The target is an ArsR family transcriptional regulator from Actinomycetota.

Target sequence: MSKVGFVLDTAAAARLLADPTRVRLLDALTAGPLRTSELAAAASMSAAAVSRHLQLLRDGDVVERLDVADDGRGRAYRLRPAALEHLADWIRSTTWSAELTAAVSHPRTRELVGRIGGFLDALTDSDVSFFERHLSEEAVLIFPGLAEPIDKRGCIQSVSSHPPYQRHQLLAEPTVQLLGTATTVITLHAEVGTAVDDHPRHTFITAVMEERDPWQLAHLQWTPAAPPDQKGITDD

Starting minibinder sequence: MDKKYEEGLAAAVVMAGDFYRQGPTLEQMDEHEKFYKEKAKNEKDEEIKAMYEVLILFIKILKKIKEENQ

Modelled complex:
């Protein structure tokens, strides 16, 4: 009954968001309250079908119904402010998950980790041909300090503008998540340093790889250790 | 199938969290949202497309909270 203010855990959030329809409904609701008919249009569903999804979101305390009985035109719904805060907290606190590491010891997993090591070596060696072969034409790369994500060409153009990376060392077992037979997400926690920097940096590296010939890096995201001005994972 | 989607959700959560810890401005959040919308629009792999759509939602959630706290 009184679930207001409870914190969503990873499993509860995952189950609630496990359906693309619910994701579309939540996306539509980010801009403000909507009636059932507007939500049905956003999700390309009948009102009856969308009502079932709305009930699941209400049962999870993410969405609340607004009583507009005066006009008789059905129901409006909004994201609950407390649930929005809890979802944001969940996203901000998530880094490594034991549930995502099940395949780390596999020879396939080690091969996948080796690909990211090869990418880091290519950064160290300024190996443009590696990037030409292995960055997807649709690649998205996110590095600290850039105003926006860069693409394959931007990565290649930028590789000569910084000191090469000289070393990298894993600090924890990587998390590996297989998305069907052809796509893998891997997250590393690594120390990375340059030839002139005796103070190595802790970095989270998240990569999405596609099995093609040759294999392709579709997404890469570098995240330094949380800076002091971000408050880390402490509550706000 | 449901499992494939759930794995994409987990990836999107990790990616959004890592992005947030970079300390992005609202403008950077807007630019990332636009960039992933274009990537999702052009993505032919339904699993990767779904992951980008979830990531976009998470960026919007983080942006809305940041706007409300300013």
């Amino acid at each position: 009954m009184s679930k207001v203010g409870f914190v969503l855990d990873t499993a509860a959030a995952a189950r609630l968001l496990a359906d693309p329809t619910r994701v579309r409904l939540l996306d539509a609701l980010t801009a403000g309250p909507l009636r059932t008919s507007e939500l049905a249009a956003a999700a390309s569903m009948s009102a009856a079908a969308v009502s079932r999804h709305l009930q699941l979101l209400r049962d999870g305390d993410v969405v609340e119904r607004l009583d507009v009985a005066d006009d008789g035109r059905g129901r409006a719904y909004r994201l609950r402010p407390a649930a929005l805060e809890h979802l944001a907290d969940w996203i901000r606190s998530t880094t490594w998950s034991a549930e995502l590491t099940a395949a780390v010891s596999h020879p396939r997993t080690r091969e996948l980790v080796g690909r990211i090591g090869g990418f880091l070596d290519a950064l160290t060696d300024s190996d443009v041909s590696f990037f030409e072969r292995h960055l997807s034409e649709e690649a998205v790369l996110i590095f600290p300090g850039l105003a926006e994500p860069i693409d394959k060409r931007g990565c290649i153009q930028s590789v000569s503008s910084h000191p090469p990376y000289q070393r990298h060392q894993l600090l924890a077992e990587p998390t590996v998540q297989l998305l069907g037979t052809a796509t893998t997400v891997i997250t590393l926690h690594a120390e990375v340093g340059t030839a002139v920097d005796d103070h190595p940096r802790h970095t989270f590296i998240t990569a999405v790889m596609e099995e093609r010939d040759p294999w392709q890096l579709a997404h890469l995201q570098w995240t330094p250790a949380a800076p002091p001005d971000q408050k880390g994972i402490t509550d706000d | 199938m449901d499992k494939k989607y759930e794995e994409g959700l987990a990836a999107a959560v990790v990616m959004a969290g890592d992005f947030y810890r970079q300390g992005p401005t609202l403008e950077q959040m807007d630019e990332h949202e636009k960039f992933y919308k274009e990537k999702a629009k052009n993505e032919k792999d339904e699993e990767i497309k779904a992951m980008y759509e979830v990531l976009i939602l998470f960026i919007k959630i983080l942006k809305k909270i940041k706007e409300e706290n300013q």

All structures and binding outcomes described here are computed predictions, not experimental measurements.

With the starting design as the template, p.Tyr5Trp + p.Phe19Asn is a far poorer predicted binder. In the template's helix 1, Tyr5 hydrogen-bonds to the backbone of target Leu17 and lies against Ala18, Asp19 and Pro20, while binder Phe19 has no stable target contact. The variant cannot be placed reliably on the target. The larger indole may fit badly, or losing Phe19 may disturb the binder's fold, but the two effects cannot be separated.

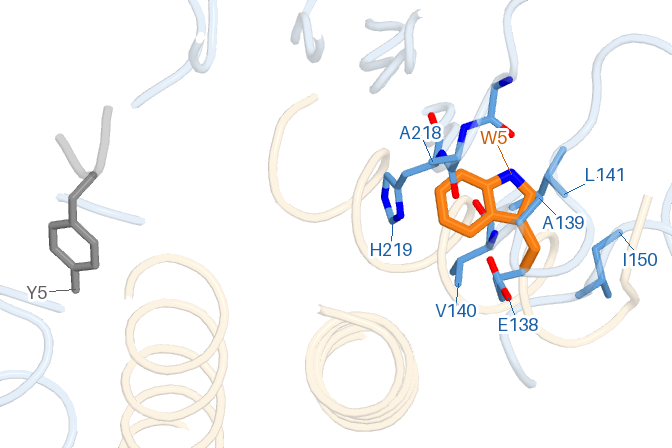
p.Tyr5Trp is overlaid on the template's pose near target Glu138, Val140, Leu141 and His219, with the old side chain gray, the new one orange and target residues blue. Each close-up shows one of several predicted models, with close polar atoms joined by dashes; the discussion ignores those that don't recur across predictions.

Variant p.Met15Tyr + p.Phe35Met is a comparable predicted binder and is not retained. In helix 1, Met15 has no consistent partner, whereas Tyr15, in a shifted pose, hydrogen-bonds to target Arg108 and contacts Leu178. Binder position 35, in helix 2, remains unengaged. The added contacts bring the pair no net advantage.

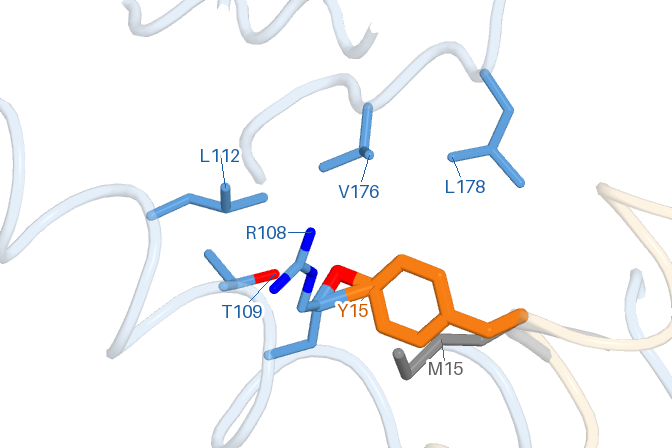
p.Met15Tyr is shown near target Arg108 and Leu178, with the template overlaid on the variant's pose.

Predicted binding is essentially unchanged by p.Phe58Leu in helix 3. Phe58 rests against target Leu17 and Ile91; leucine keeps only Ile91, and binder Leu62 loses target Arg92. A smaller hydrophobic residue appears adequate here, although the template keeps phenylalanine.

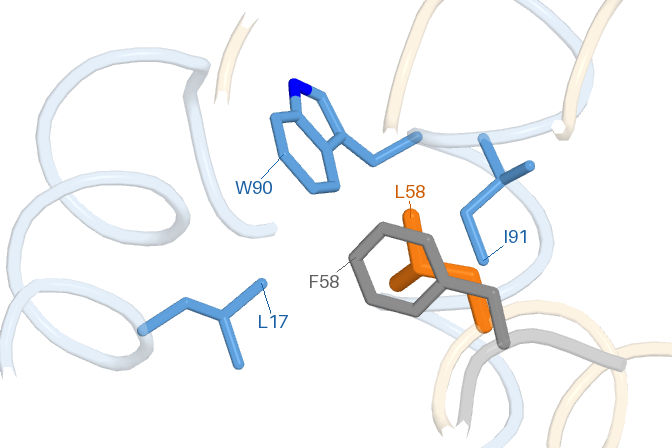
p.Phe58Leu is shown with target Leu17, Trp90 and Ile91.

The helix 1 substitution p.Asp18Asn gives an equivalent predicted binder and is set aside. The pose moves, but neither side chain engages the target consistently, which may explain why removing the charge matters little in this template.

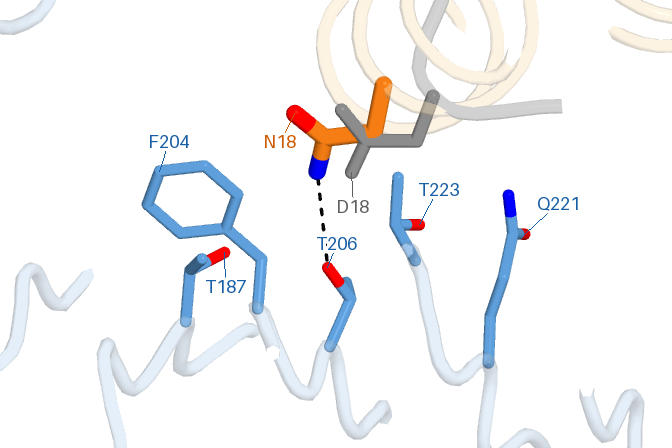
p.Asp18Asn is drawn near target Thr187, Phe204, Thr206, Gln221 and Thr223.

Combining p.Gln22Thr + p.Lys60Leu yields a poorer predicted binder. Binder position 22, in helix 1, has no lasting target contact with either residue. In helix 3, Lys60 forms a salt bridge with target Asp27, which uncharged leucine gives up for contact with Thr30. Binder Leu62 also loses target Ala88. The missing charge pair is the likeliest cause, though neither substitution is tested alone.

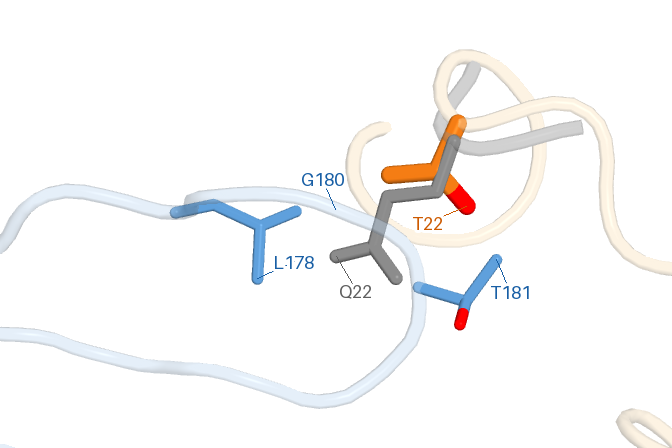
p.Gln22Thr is shown near target Leu178, Gly180 and Thr181, with the template overlaid on the variant's pose.

With p.Ile48Leu in helix 3, predicted binding stays level. Ile48 has no regular target partner, and leucine only grazes target Glu111. The altered pose brings binder Ala11 against target Val104 without evident benefit, and the template stands.

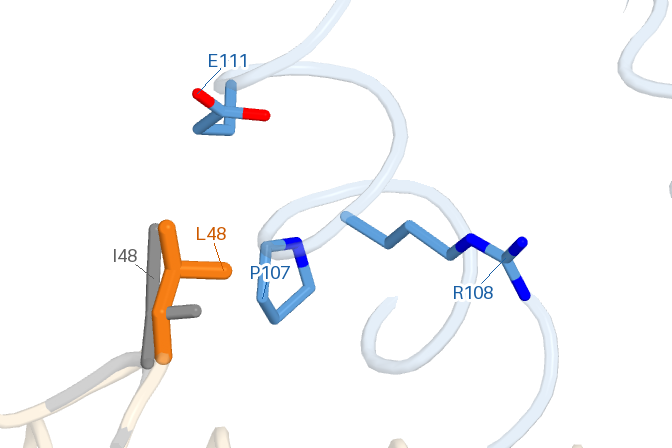
p.Ile48Leu appears beside target Pro107, Arg108 and Glu111, with both binders in the variant's pose.

At the same position, p.Ile48Asn is also a comparable predicted binder and is not kept. Asparagine finds no stable partner, and as the pose shifts, binder Ile61 and Leu62 lose target Ala88 and Arg92, respectively. Tolerance of both polar and hydrophobic residues suggests that position 48 contributes little.

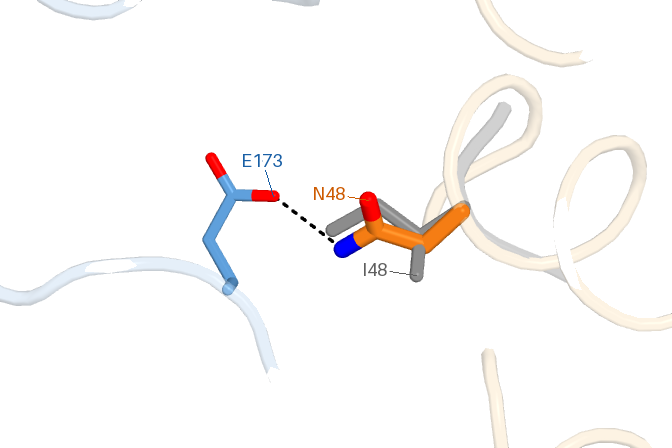
p.Ile48Asn appears near target Glu173, with both binders in the variant's pose.

Variant p.Ile65Val, near the end of helix 3, is a better predicted binder and becomes the template. Valine is one carbon smaller but retains contact with target Leu84, Glu85 and Ala88. The pose changes, bringing binder Met15 against target Arg108 and binder Phe35 against target Glu211, while placing binder Lys39 near the similarly charged target Arg115. The unchanged local partners do not explain the gain; the shorter side chain may let the binder settle differently.

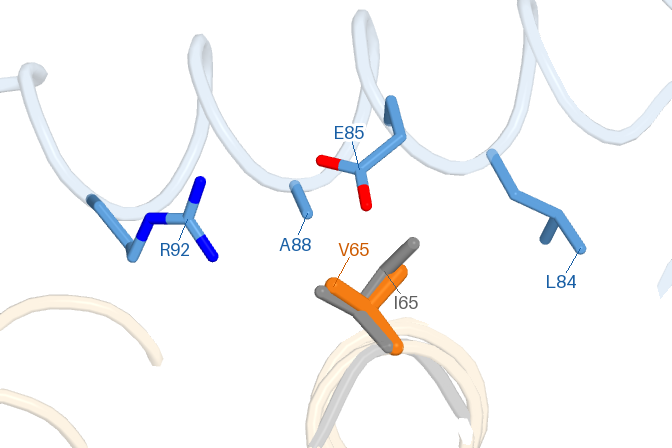
p.Ile65Val is shown with target Leu84, Glu85, Ala88 and Arg92, with the earlier binder overlaid on the variant's pose.

Repeated on the Val65 template, p.Asp18Asn is a poorer predicted binder. Asparagine touches target Trp96, where aspartate has no stable contact, but binder Met15 leaves target Arg108. Binder Lys39 also moves away from target Arg115, which should relieve repulsion, so the contacts offer no clear explanation. A substitution that is neutral in one template can be costly in another.

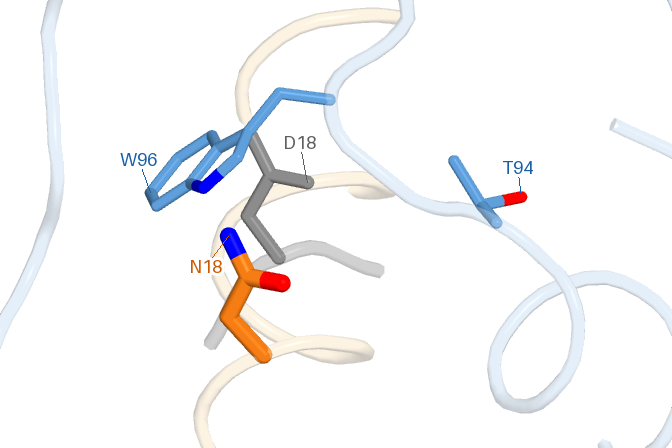
p.Asp18Asn is drawn with target Thr94 and Trp96.

The helix 2 substitution p.His32Ala leaves predicted binding about the same and is not adopted. Neither residue holds a target contact. In the shifted pose, binder Arg21 loses its hydrogen bond to the backbone of target Thr94, and binder Ile48 parts from target Pro107, suggesting that these interactions are dispensable.

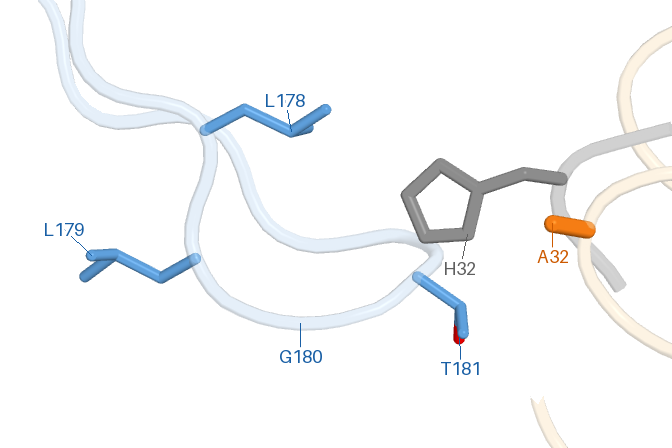
p.His32Ala is shown near target Leu178, Leu179, Gly180 and Thr181.

Variant p.Val13Leu + p.Lys64Leu is a better predicted binder, and both substitutions enter the template. In helix 1, Leu13 meets the same target residues as valine, Trp90, Ile91 and Thr94, and may fill this largely hydrophobic patch more fully. In helix 3, Leu64 keeps target Leu84 and adds Thr30, plausibly suiting that surface better than a charged lysine. Binder Glu53 gains a salt bridge with target Arg24, while binder Met15 loses target Arg108. Neither substitution can be credited alone.

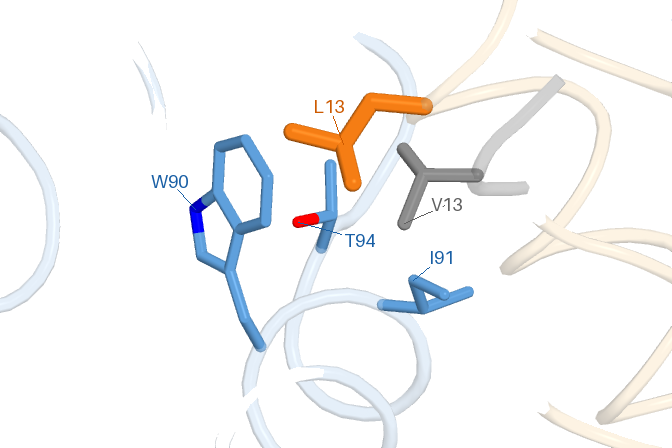
p.Val13Leu is shown with target Trp90, Ile91 and Thr94.

Introducing p.Tyr20Lys into helix 1 produces a far poorer predicted binder. Tyr20 lies against target Arg92, whereas lysine forms salt bridges with target Glu85 and Asp89. The binder moves: its Phe58 gains target Leu84, and its Ile61 gains target Pro81 and Glu85. Meanwhile, binder Leu13, Glu53 and Leu57 lose target Trp90, Arg24 and Val23, respectively. The new charge pairs may draw the binder away from a more favorable hydrophobic fit.

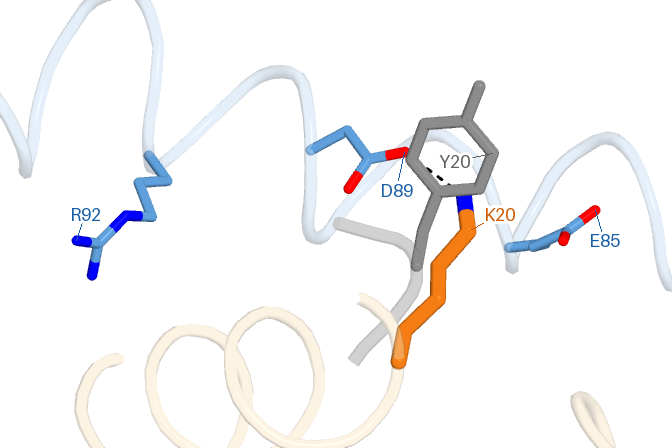
p.Tyr20Lys is drawn with target Glu85, Asp89 and Arg92.

At the same site, p.Tyr20Ala gives a better predicted binder and is carried forward. Alanine only brushes target Arg92, and the pose adjusts, separating binder Glu53 from target Arg24 and binder Ile61 from target Ile91. These losses do not account for the improvement. A small neutral residue may ease the fit by avoiding both tyrosine's bulk and lysine's attraction to nearby acids.

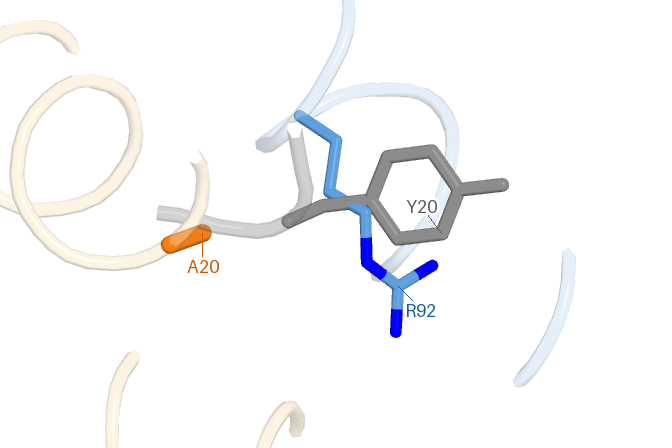
p.Tyr20Ala is shown beside target Arg92.

On the Ala20 template, p.Ala10Ser is a similar predicted binder and is not retained. Ala10, in helix 1, lightly touches target Leu100, Ala103 and Val104. Serine instead hydrogen-bonds to target Gln169 in a changed pose, perhaps only repaying the cost of removing water from its hydroxyl.

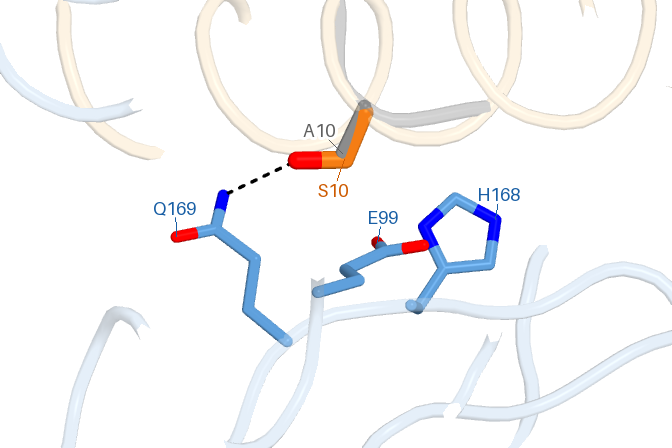
p.Ala10Ser appears near target Glu99, His168 and Gln169, with both binders in the variant's pose.

The helix 3 pair p.Glu53Asp + p.Lys60Ile makes a poorer predicted binder, with a displaced pose. Glu53 has marginal contact with target Val23 and Arg24, and the shorter aspartate skims only Val23. Binder Ile60 keeps target Thr30 but loses lysine's salt bridge to Asp27. This echoes the Leu60 variant and supports a role for the charge, although both cases include a second substitution.

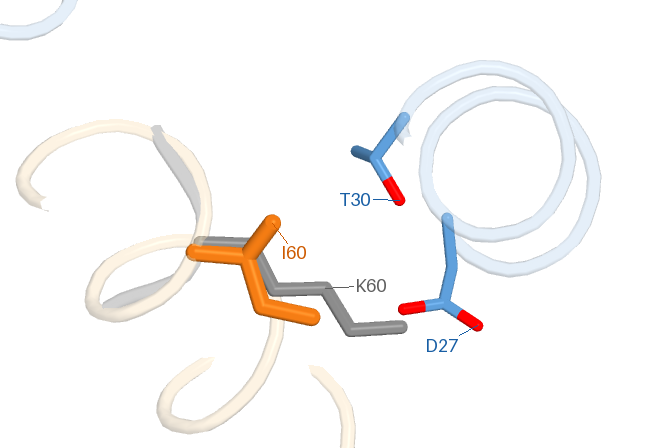
p.Lys60Ile is shown with target Asp27 and Thr30, with the template overlaid on the variant's pose.

For p.His32Met + p.Phe35Met in helix 2, predicted binding is about equal to the template's, and neither substitution is kept. The original residues have no steady partners in this template. Met32 reaches target Thr181, as does binder Phe19, and binder Met35 meets target Glu211. Hydrophobic side chains probably gain little against these polar residues.

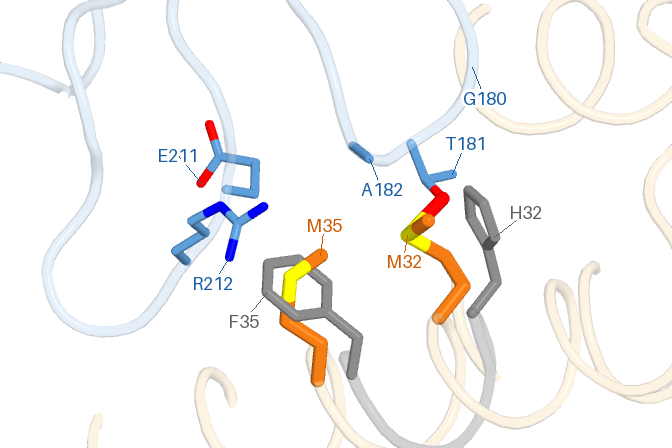
p.His32Met + p.Phe35Met is drawn with target Gly180, Thr181, Ala182, Glu211 and Arg212.

The best design overall carries p.Val13Leu + p.Tyr20Ala + p.Lys64Leu + p.Ile65Val. It is a far better predicted binder than the starting design, and its interface is modelled with confidence.

Final sequence: MDKKYEEGLAAALVMAGDFARQGPTLEQMDEHEKFYKEKAKNEKDEEIKAMYEVLILFIKILKLVKEENQ

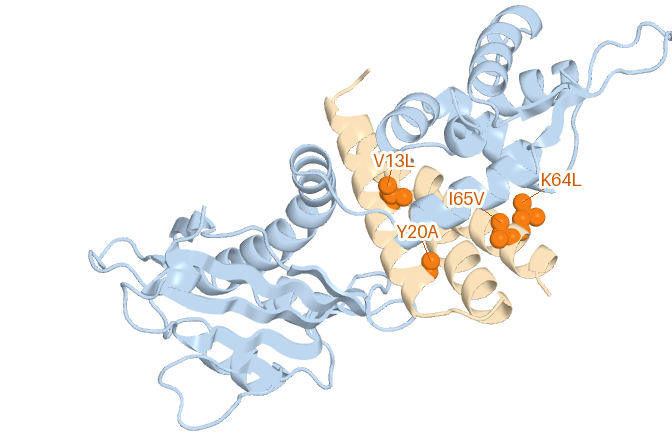
The whole final complex is shown with the target pale blue, the binder pale orange and side chains that differ from the start as orange spheres.

The predictions favor a largely hydrophobic interface carried by binder helices 1 and 3. In helix 1, Tyr5 covers target Ala18 to Pro20 and hydrogen-bonds to the Leu17 backbone, while binder Arg21 bonds to the backbone of target Arg92. Between them, aliphatic side chains meet nonpolar partners: binder Leu9 against target Leu17, Leu13 against target Trp90 and Ile91, and Val14 against target Trp96. Small, neutral alanine is the preferred residue among those tried at binder position 20.

In helix 3, Val54 and Leu57 cover target Val23, and binder position 58 accepts phenylalanine or leucine against target Ile91. Binder Ile61, Leu62, Leu64 and Val65 cover the target surface around Leu84 and Ala88. Valine is favored over isoleucine at position 65, while Leu64 is supported only together with Leu13. Binder position 60 appears to need a positive charge opposite target Asp27.

The predictions disfavor lysine at binder position 20, asparagine at 18 once Val65 is present, the Trp5 and Asn19 combination, and the variants that replace Lys60 with an aliphatic residue. Substitutions at binder positions 10, 15, 32, 35 and 48 bring no predicted gain even when they add contacts, so preserving the fit of the main hydrophobic face appears to matter more than adding interactions around it.